# Minibinder substitutions against a bacterial protein-tyrosine-phosphatase

The target is a bacterial protein-tyrosine-phosphatase.

Target sequence: MNRILVLCEGNICRSPMAQALFAAALPQAQVRSAGLGALVGMPADDGAIRLMQDRGIDITPHRAQQVSRALCLEADMVLVMDADQKQRLEALYPQARGRVFKLGEYTGQDIPDPYRRGDTAFRDALARIEEGVAEWLRRIRKL

Starting minibinder sequence: DEEIEELIEQVEALAEQMIKILKAPDKEGDKEYKLYKMEALIEIMKEALKVMEEIVEKSEDEDLKEEYEDNVFGYKIMIKKEEEDAEELKEEIQ

A model of the two together, with the target as the first chain:
């Protein structure tokens, strides 16, 4: 497992944080992120930037990008935030079926959108992201 | 090519305006100010969409065309989401 694509809606809140955590834990992997309805070119949300800074990770270089067929086909695994995003992605790019999983697949928890919902929502989303990343890392490293 | 470069510069300038709106501090508890920022953001997003659609129409570079087609698709989704959120906030104010 060497090429990971993490998706959320806007690619400014959830997926940049998940990308950063995976990239820090898997320095040999290619970890990217994108959005299903991205504000292309925008930086990560200030809330996400602050939370990653608290963990020693600088995501200020992040710029939102729209998901593409090429991004999906390049990835060995595509991680989404909930079942709705999984369904939408698979409808958009049927060739990605079988490679698309929820970030919370092994925690049983979807990752809610913290956009415009304040600091508590960002902390809650990050906590769920951290648990999902940890379970995926445990499985990736078992190999 | 020079015309396409000018259109790309326009998109970049609009993106800078969007960043300024997003970085402007909220006034806690001021829903009318929050709505004002959302409506300003929507307006600029719609302007950027129009310019990106022009890039798609006029570009002869197939890779660039595909890139901006994807960007247009994403912006249409996000504009719709922002409009729904703004309408929801309007109802809370009333």
């Amino acid at each position: 497992m060497n090429r990971i694509l993490v998706l959320c809606e806007g690619n400014i809140c959830r997926s940049p944080m998940a990308q950063a955590l995976f990239a820090a834990a898997l320095p040999q992997a290619q970890v990217r992120s994108a959005g299903l309805g991205a504000l292309v070119g925008m930086p990560a949300d200030d809330g996400a930037i602050r939370l990653m800074q608290d963990r020693g990770i600088d995501i200020t270089p992040h710029r939102a990008q729209q998901v593409s067929r090429a991004l999906c086909l390049e990835a060995d695994m595509v991680l989404v935030m909930d079942a709705d995003q999984k369904q939408r992605l698979e409808a958009l790019y049927p060739q990605a079926r079988g490679r698309v999983f929820k970030l919370g697949e092994y925690t049983g928890q979807d990752i809610p959108d913290p956009y415009r919902r304040g600091d508590t929502a960002f902390r809650d989303a990050l906590a769920r992201i951290e648990e999902g990343v940890a379970e995926w890392l445990r499985r990736i490293r078992k190999l | 090519d020079e015309e396409i470069e000018e259109l790309i510069e326009q998109v970049e300038a609009l993106a800078e305006q969007m960043i300024k709106i997003l970085k402007a501090p909220d006034k806690e508890g001021d829903k009318e100010y929050k709505l004002y920022k959302m409506e300003a953001l929507i307006e600029i997003m719609k302007e950027a969409l129009k310019v990106m659609e022009e890039i798609v129409e006029k570009s002869e570079d197939e890779d660039l065309k595909e890139e901006y087609e994807d960007n247009v698709f994403g912006y249409k989704i996000m504009i719709k989401k922002e409009e729904e959120d703004a309408e929801e906030l309007k109802e809370e104010i009333q």

All structures and binding effects here are model predictions, and none is an experimental finding.

## Candidate 1

Problem: With the starting design as the reference (the best design so far), would K23R/N71D disrupt binding?

Solution: Yes, binding is predicted to be disrupted. In the reference, binder Lys23 on helix 1 forms a salt bridge with target Asp46, and binder Asn71 on helix 3 rests against target Val40. The candidate cannot be placed reliably. Arginine keeps the positive charge, so an acid beside nonpolar valine is the likelier culprit, though neither substitution is tested alone.

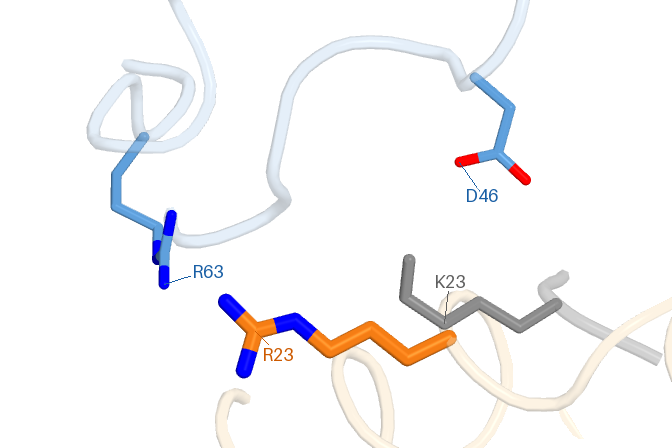
K23R near target Asp46 and Arg63, with the old side chain gray, the new one orange and target residues blue. Each close-up shows one of several predicted models, with close polar atoms joined by dashes; a bond that most other predictions lack is treated as absent in the text.

## Candidate 2

Problem: Where does L41Y/N71Q land relative to the reference?

Solution: Far below it, in the prediction. Binder Leu41 on helix 2 only grazes target Tyr115 and Arg116, while Asn71 meets target Val40. Both replacements are larger and might crowd their surroundings, but the candidate's uncertain placement leaves the cause open.

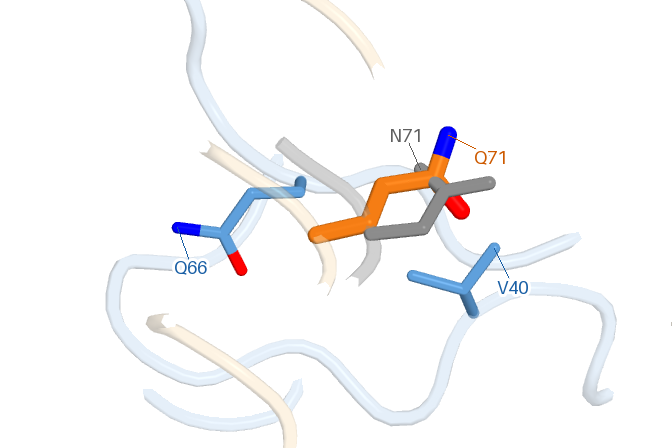
N71Q with target Val40 and Gln66.

## Candidate 3

Problem: Does N71T/I77E disrupt the binder's association with the target?

Solution: Yes, modelled association is severely disrupted, and no dependable arrangement emerges. Besides altering the contact with target Val40, this candidate replaces Ile77 on helix 3, which lies against target Gly37. Glycine exposes backbone that a nonpolar group can cover, and burying a charge there could be costly. Either substitution may be responsible.

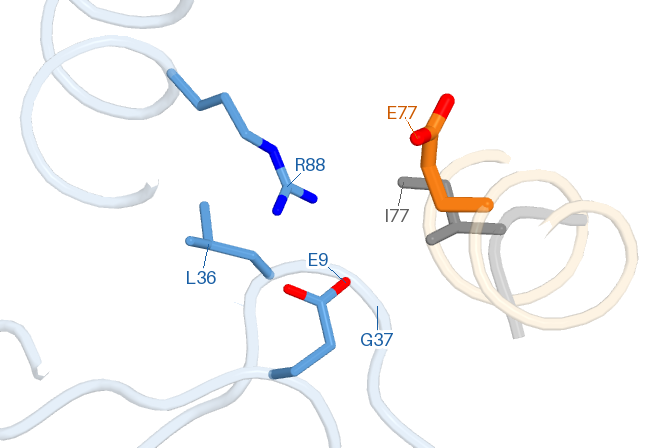
I77E with target Glu9, Leu36, Gly37 and Arg88.

## Candidate 4

Problem: Is F73E likely to be harmful to binding?

Solution: No, it is predicted to be about neutral. Binder Phe73 on helix 3 leans on target Leu92, whereas Glu73 finds no lasting partner. This hydrophobic contact appears dispensable, and the reference stays.

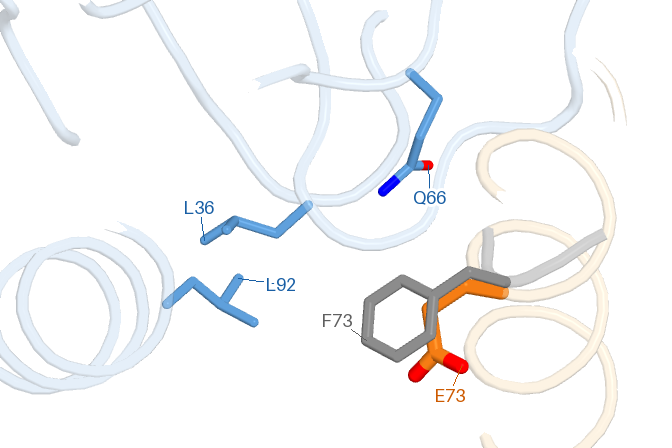
F73E with target Leu36, Gln66 and Leu92.

## Candidate 5

Problem: Would K34L/M45F disrupt binding?

Solution: No, it enhances predicted binding and becomes the reference. Both positions are on helix 2. Binder Leu34, like the lysine before it, just brushes target Arg116. Met45 sits against target Leu39, but Phe45 hardly reaches it, and binder Tyr75 also loses its contact with Leu39. The contacts do not explain the gain, and neither substitution can take sole credit.

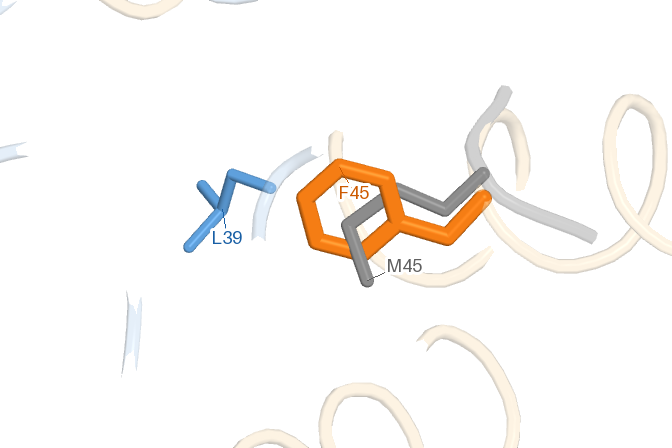
M45F with target Leu39.

## Candidate 6

Problem: Where does Y75E/I77H land relative to the reference?

Solution: It is predicted to fall far below it. On helix 3, binder Tyr75 covers target Val40 and Ile77 covers target Gly37. The candidate has no trustworthy placement. Trading a ring for an acid and isoleucine for polar histidine plausibly spoils the fit to this largely nonpolar loop, although their separate effects are unknown.

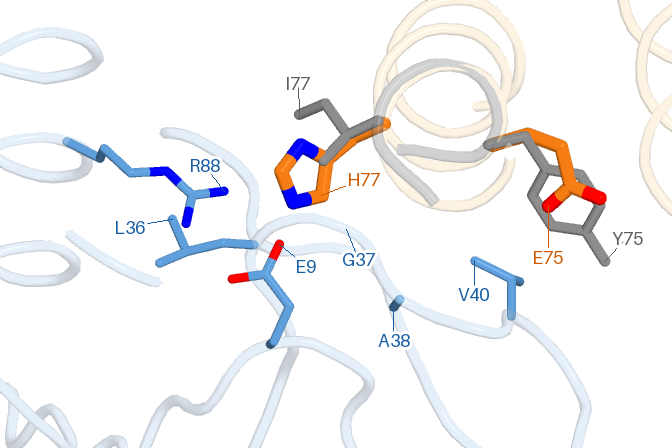
I77H and Y75E, laid onto the earlier design's pose, with target Glu9, Leu36, Gly37, Ala38, Val40 and Arg88.

## Candidate 7

Problem: Does M38D/N71M disrupt association with the target?

Solution: Yes, predicted association suffers heavily. Binder Met38 on helix 2 lies along target Arg116. Aspartate might seem a good partner for arginine, but it gives up nonpolar surface, and no reliable complex is found. Every candidate that replaces Asn71 has fared badly, suggesting that the spot beside target Val40 is selective, though each carries a second substitution.

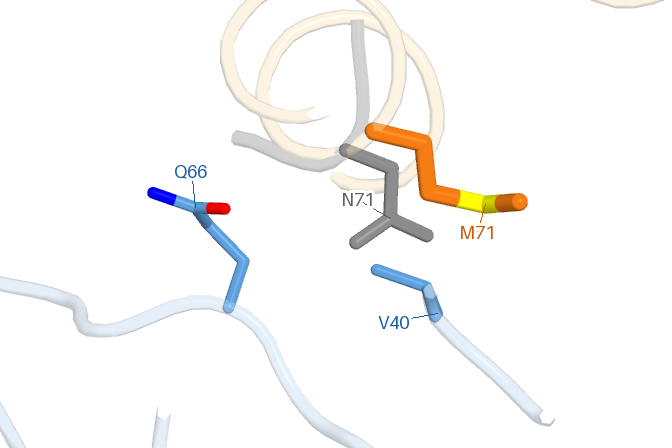
N71M with target Val40 and Gln66.

## Candidate 8

Problem: Is A15M likely to be harmful to binding?

Solution: No, it is predicted to be highly beneficial and becomes the reference. Binder Ala15 on helix 1 scarcely reaches target Met42, while Met15 extends across target Val40, Gly41 and Met42. The longer nonpolar side chain probably fills space that alanine leaves empty.

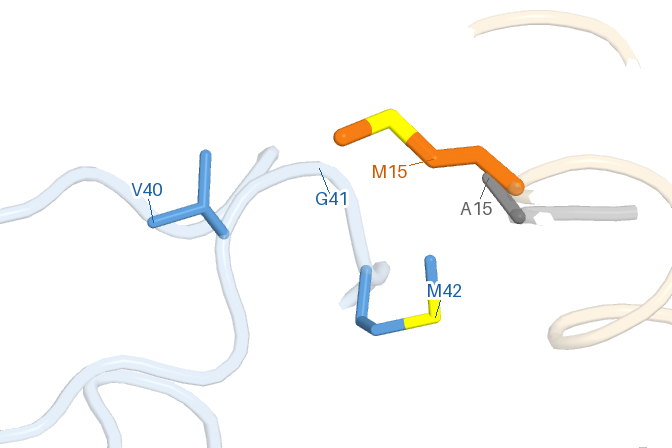
A15M with target Val40, Gly41 and Met42.

## Candidate 9

Problem: Would M15S disrupt binding?

Solution: Yes, computed binding is greatly weakened. Binder Ser15 gives up methionine's hold on target Val40 and Gly41 and keeps only a faint touch on Met42. Like alanine, serine seems too short to cover this patch.

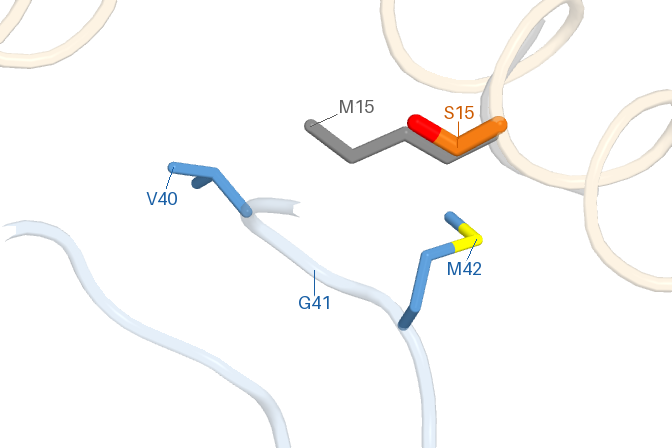
M15S with target Val40, Gly41 and Met42.

## Candidate 10

Problem: Where does M15Y land relative to the reference?

Solution: Above it, by prediction, so it becomes the reference. Binder Tyr15 meets the same target residues as methionine: Val40, Gly41 and Met42. Its broad, rigid ring may cover them more effectively, consistent with both large side chains outperforming both small ones here.

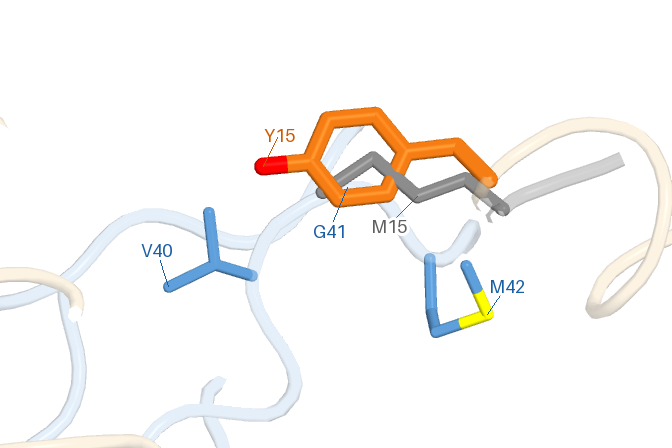
M15Y with target Val40, Gly41 and Met42.

## Candidate 11

Problem: Does M38I/M78A disrupt association with the target?

Solution: No, modelled association is essentially unaffected, and the reference stays. Binder Ile38 preserves methionine's contact with target Arg116. On helix 3, Met78 presses against target Leu39, whereas Ala78 only skims Gly37, Ala38 and Leu39. Binder Phe45 now settles against Leu39, which may compensate.

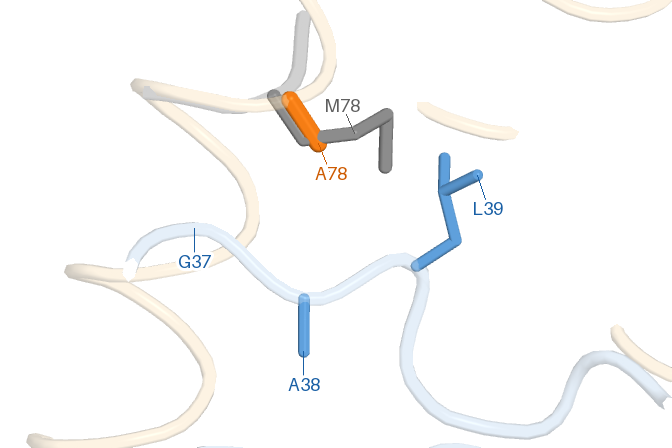
M78A with target Gly37, Ala38 and Leu39.

## Candidate 12

Problem: Is G74F likely to be harmful to binding?

Solution: Yes, it is predicted to be very harmful. Binder Gly74 on helix 3 lightly touches target Leu36, Gly37, Ala38 and Gln66. With phenylalanine, the binder can no longer be positioned with confidence. Glycine probably lets the helix approach this loop closely, leaving no room for a ring.

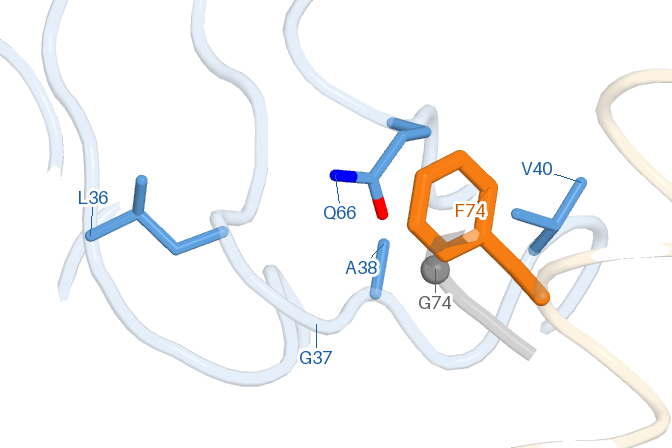
G74F with target Leu36, Gly37, Ala38, Val40 and Gln66.

## Candidate 13

Problem: Would D70T disrupt binding?

Solution: No, predicted binding looks undisturbed, and the reference stays. Binder Asp70 on helix 3 contacts target Ser68, and Thr70 contacts both Ser68 and Gln66. Elsewhere, binder Glu82 loses its hydrogen bond to target Tyr115. These changes may offset each other or simply matter little.

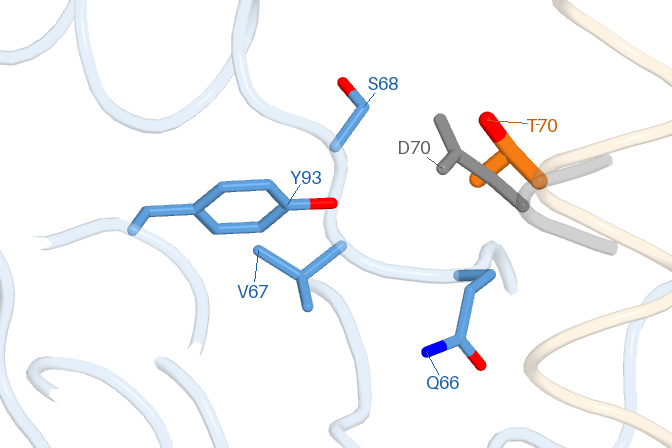
D70T with target Gln66, Val67, Ser68 and Tyr93.

## Candidate 14

Problem: Where does D85E land relative to the reference?

Solution: About on par in the prediction, so it is not carried forward. Binder Asp85 on helix 3 forms a salt bridge with target Arg116, and the longer Glu85 reaches Arg117 as well. The extra pairing may add little because charged groups at a surface are already well served by water.

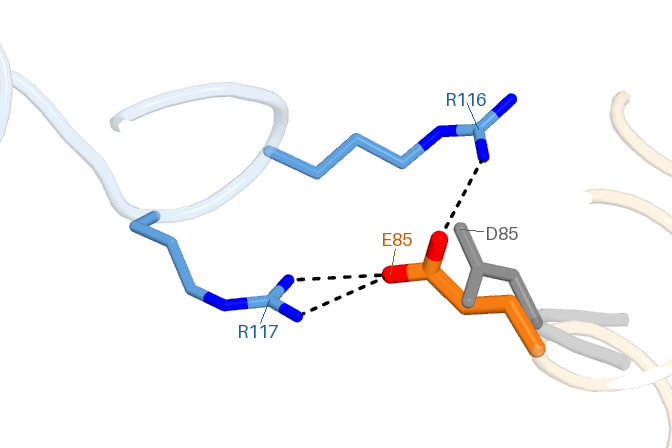
D85E with target Arg116 and Arg117.

## Candidate 15

Problem: Does Y75F disrupt association with the target?

Solution: Yes, predicted association is strongly disrupted. Binder Phe75 still lies against target Val40, but without tyrosine's hydroxyl it cannot hydrogen-bond to that residue's backbone. The bond from binder Glu82 to target Tyr115 also disappears, but D70T loses that one with no net cost. The backbone bond is therefore the likelier key.

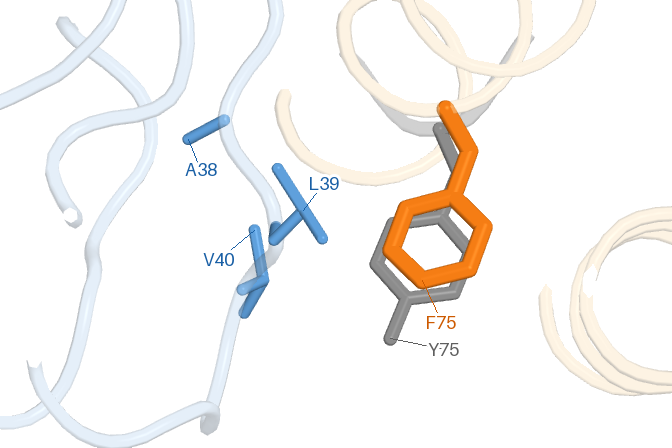
Y75F with target Ala38, Leu39 and Val40.

## Candidate 16

Problem: Is F45S likely to be harmful to binding?

Solution: No, it is predicted to be beneficial and becomes the reference. Binder Phe45 makes only marginal contact with target Leu39, and Ser45 has no persistent target contact. A small side chain may let its neighbors settle better, but the contacts do not establish a cause.

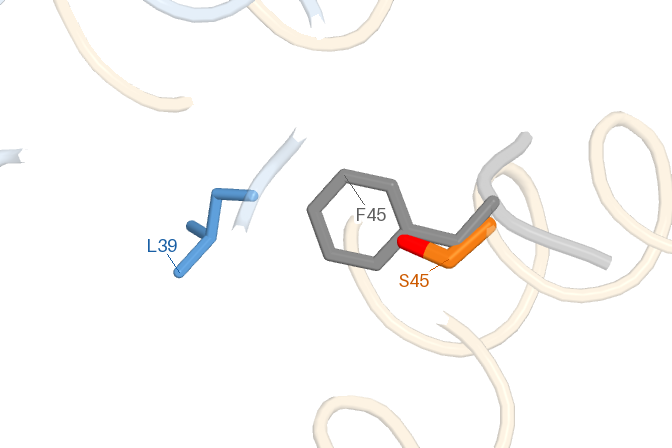
F45S with target Leu39.

## The resulting design

The best design overall is candidate 16, which carries A15Y/K34L/M45S relative to the start. It is predicted to bind far better than the starting design, with a confidently modelled interface.

Final sequence: DEEIEELIEQVEALYEQMIKILKAPDKEGDKEYLLYKMEALIEISKEALKVMEEIVEKSEDEDLKEEYEDNVFGYKIMIKKEEEDAEELKEEIQ

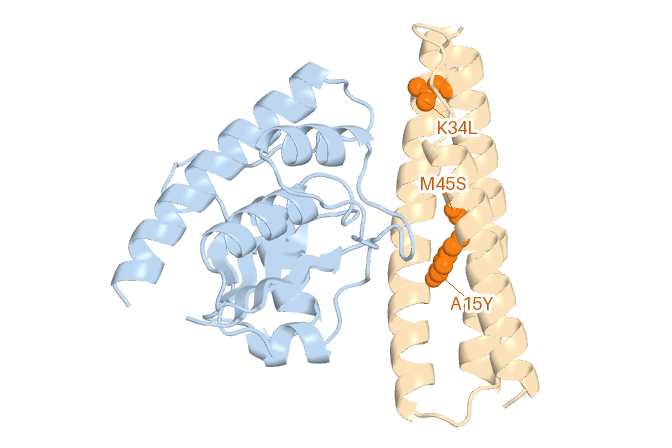
The whole final complex, with the target pale blue, the binder pale orange and side chains that differ from the start as orange spheres.

## What this target wants from a binder

The predictions favor close coverage of the target loop from Gly37 to Pro43. Binder position 15 does best with a large side chain over target Val40, Gly41 and Met42, with tyrosine ahead of methionine. Position 75 favors tyrosine, apparently for its hydrogen bond to the Val40 backbone, and position 74 favors glycine over a bulky ring. Asn71 and nonpolar Ile77 are worth keeping, although that evidence comes only from paired substitutions.

In the final model, binder Met18, Ile19 and Leu22 add nonpolar cover on target Met42, Met78 meets target Leu39, and Met38 lies along target Arg116. Salt bridges join binder Lys23 to target Asp46 and binder Glu82 to target Arg116, though their individual value is untested. Binder positions 70, 73 and 85 tolerate the substitutions tried, and position 45 prefers serine to phenylalanine.

The predictions argue against a small side chain at binder position 15, bulk at 74, loss of the hydroxyl at 75 and, less certainly, new charges against the nonpolar loop.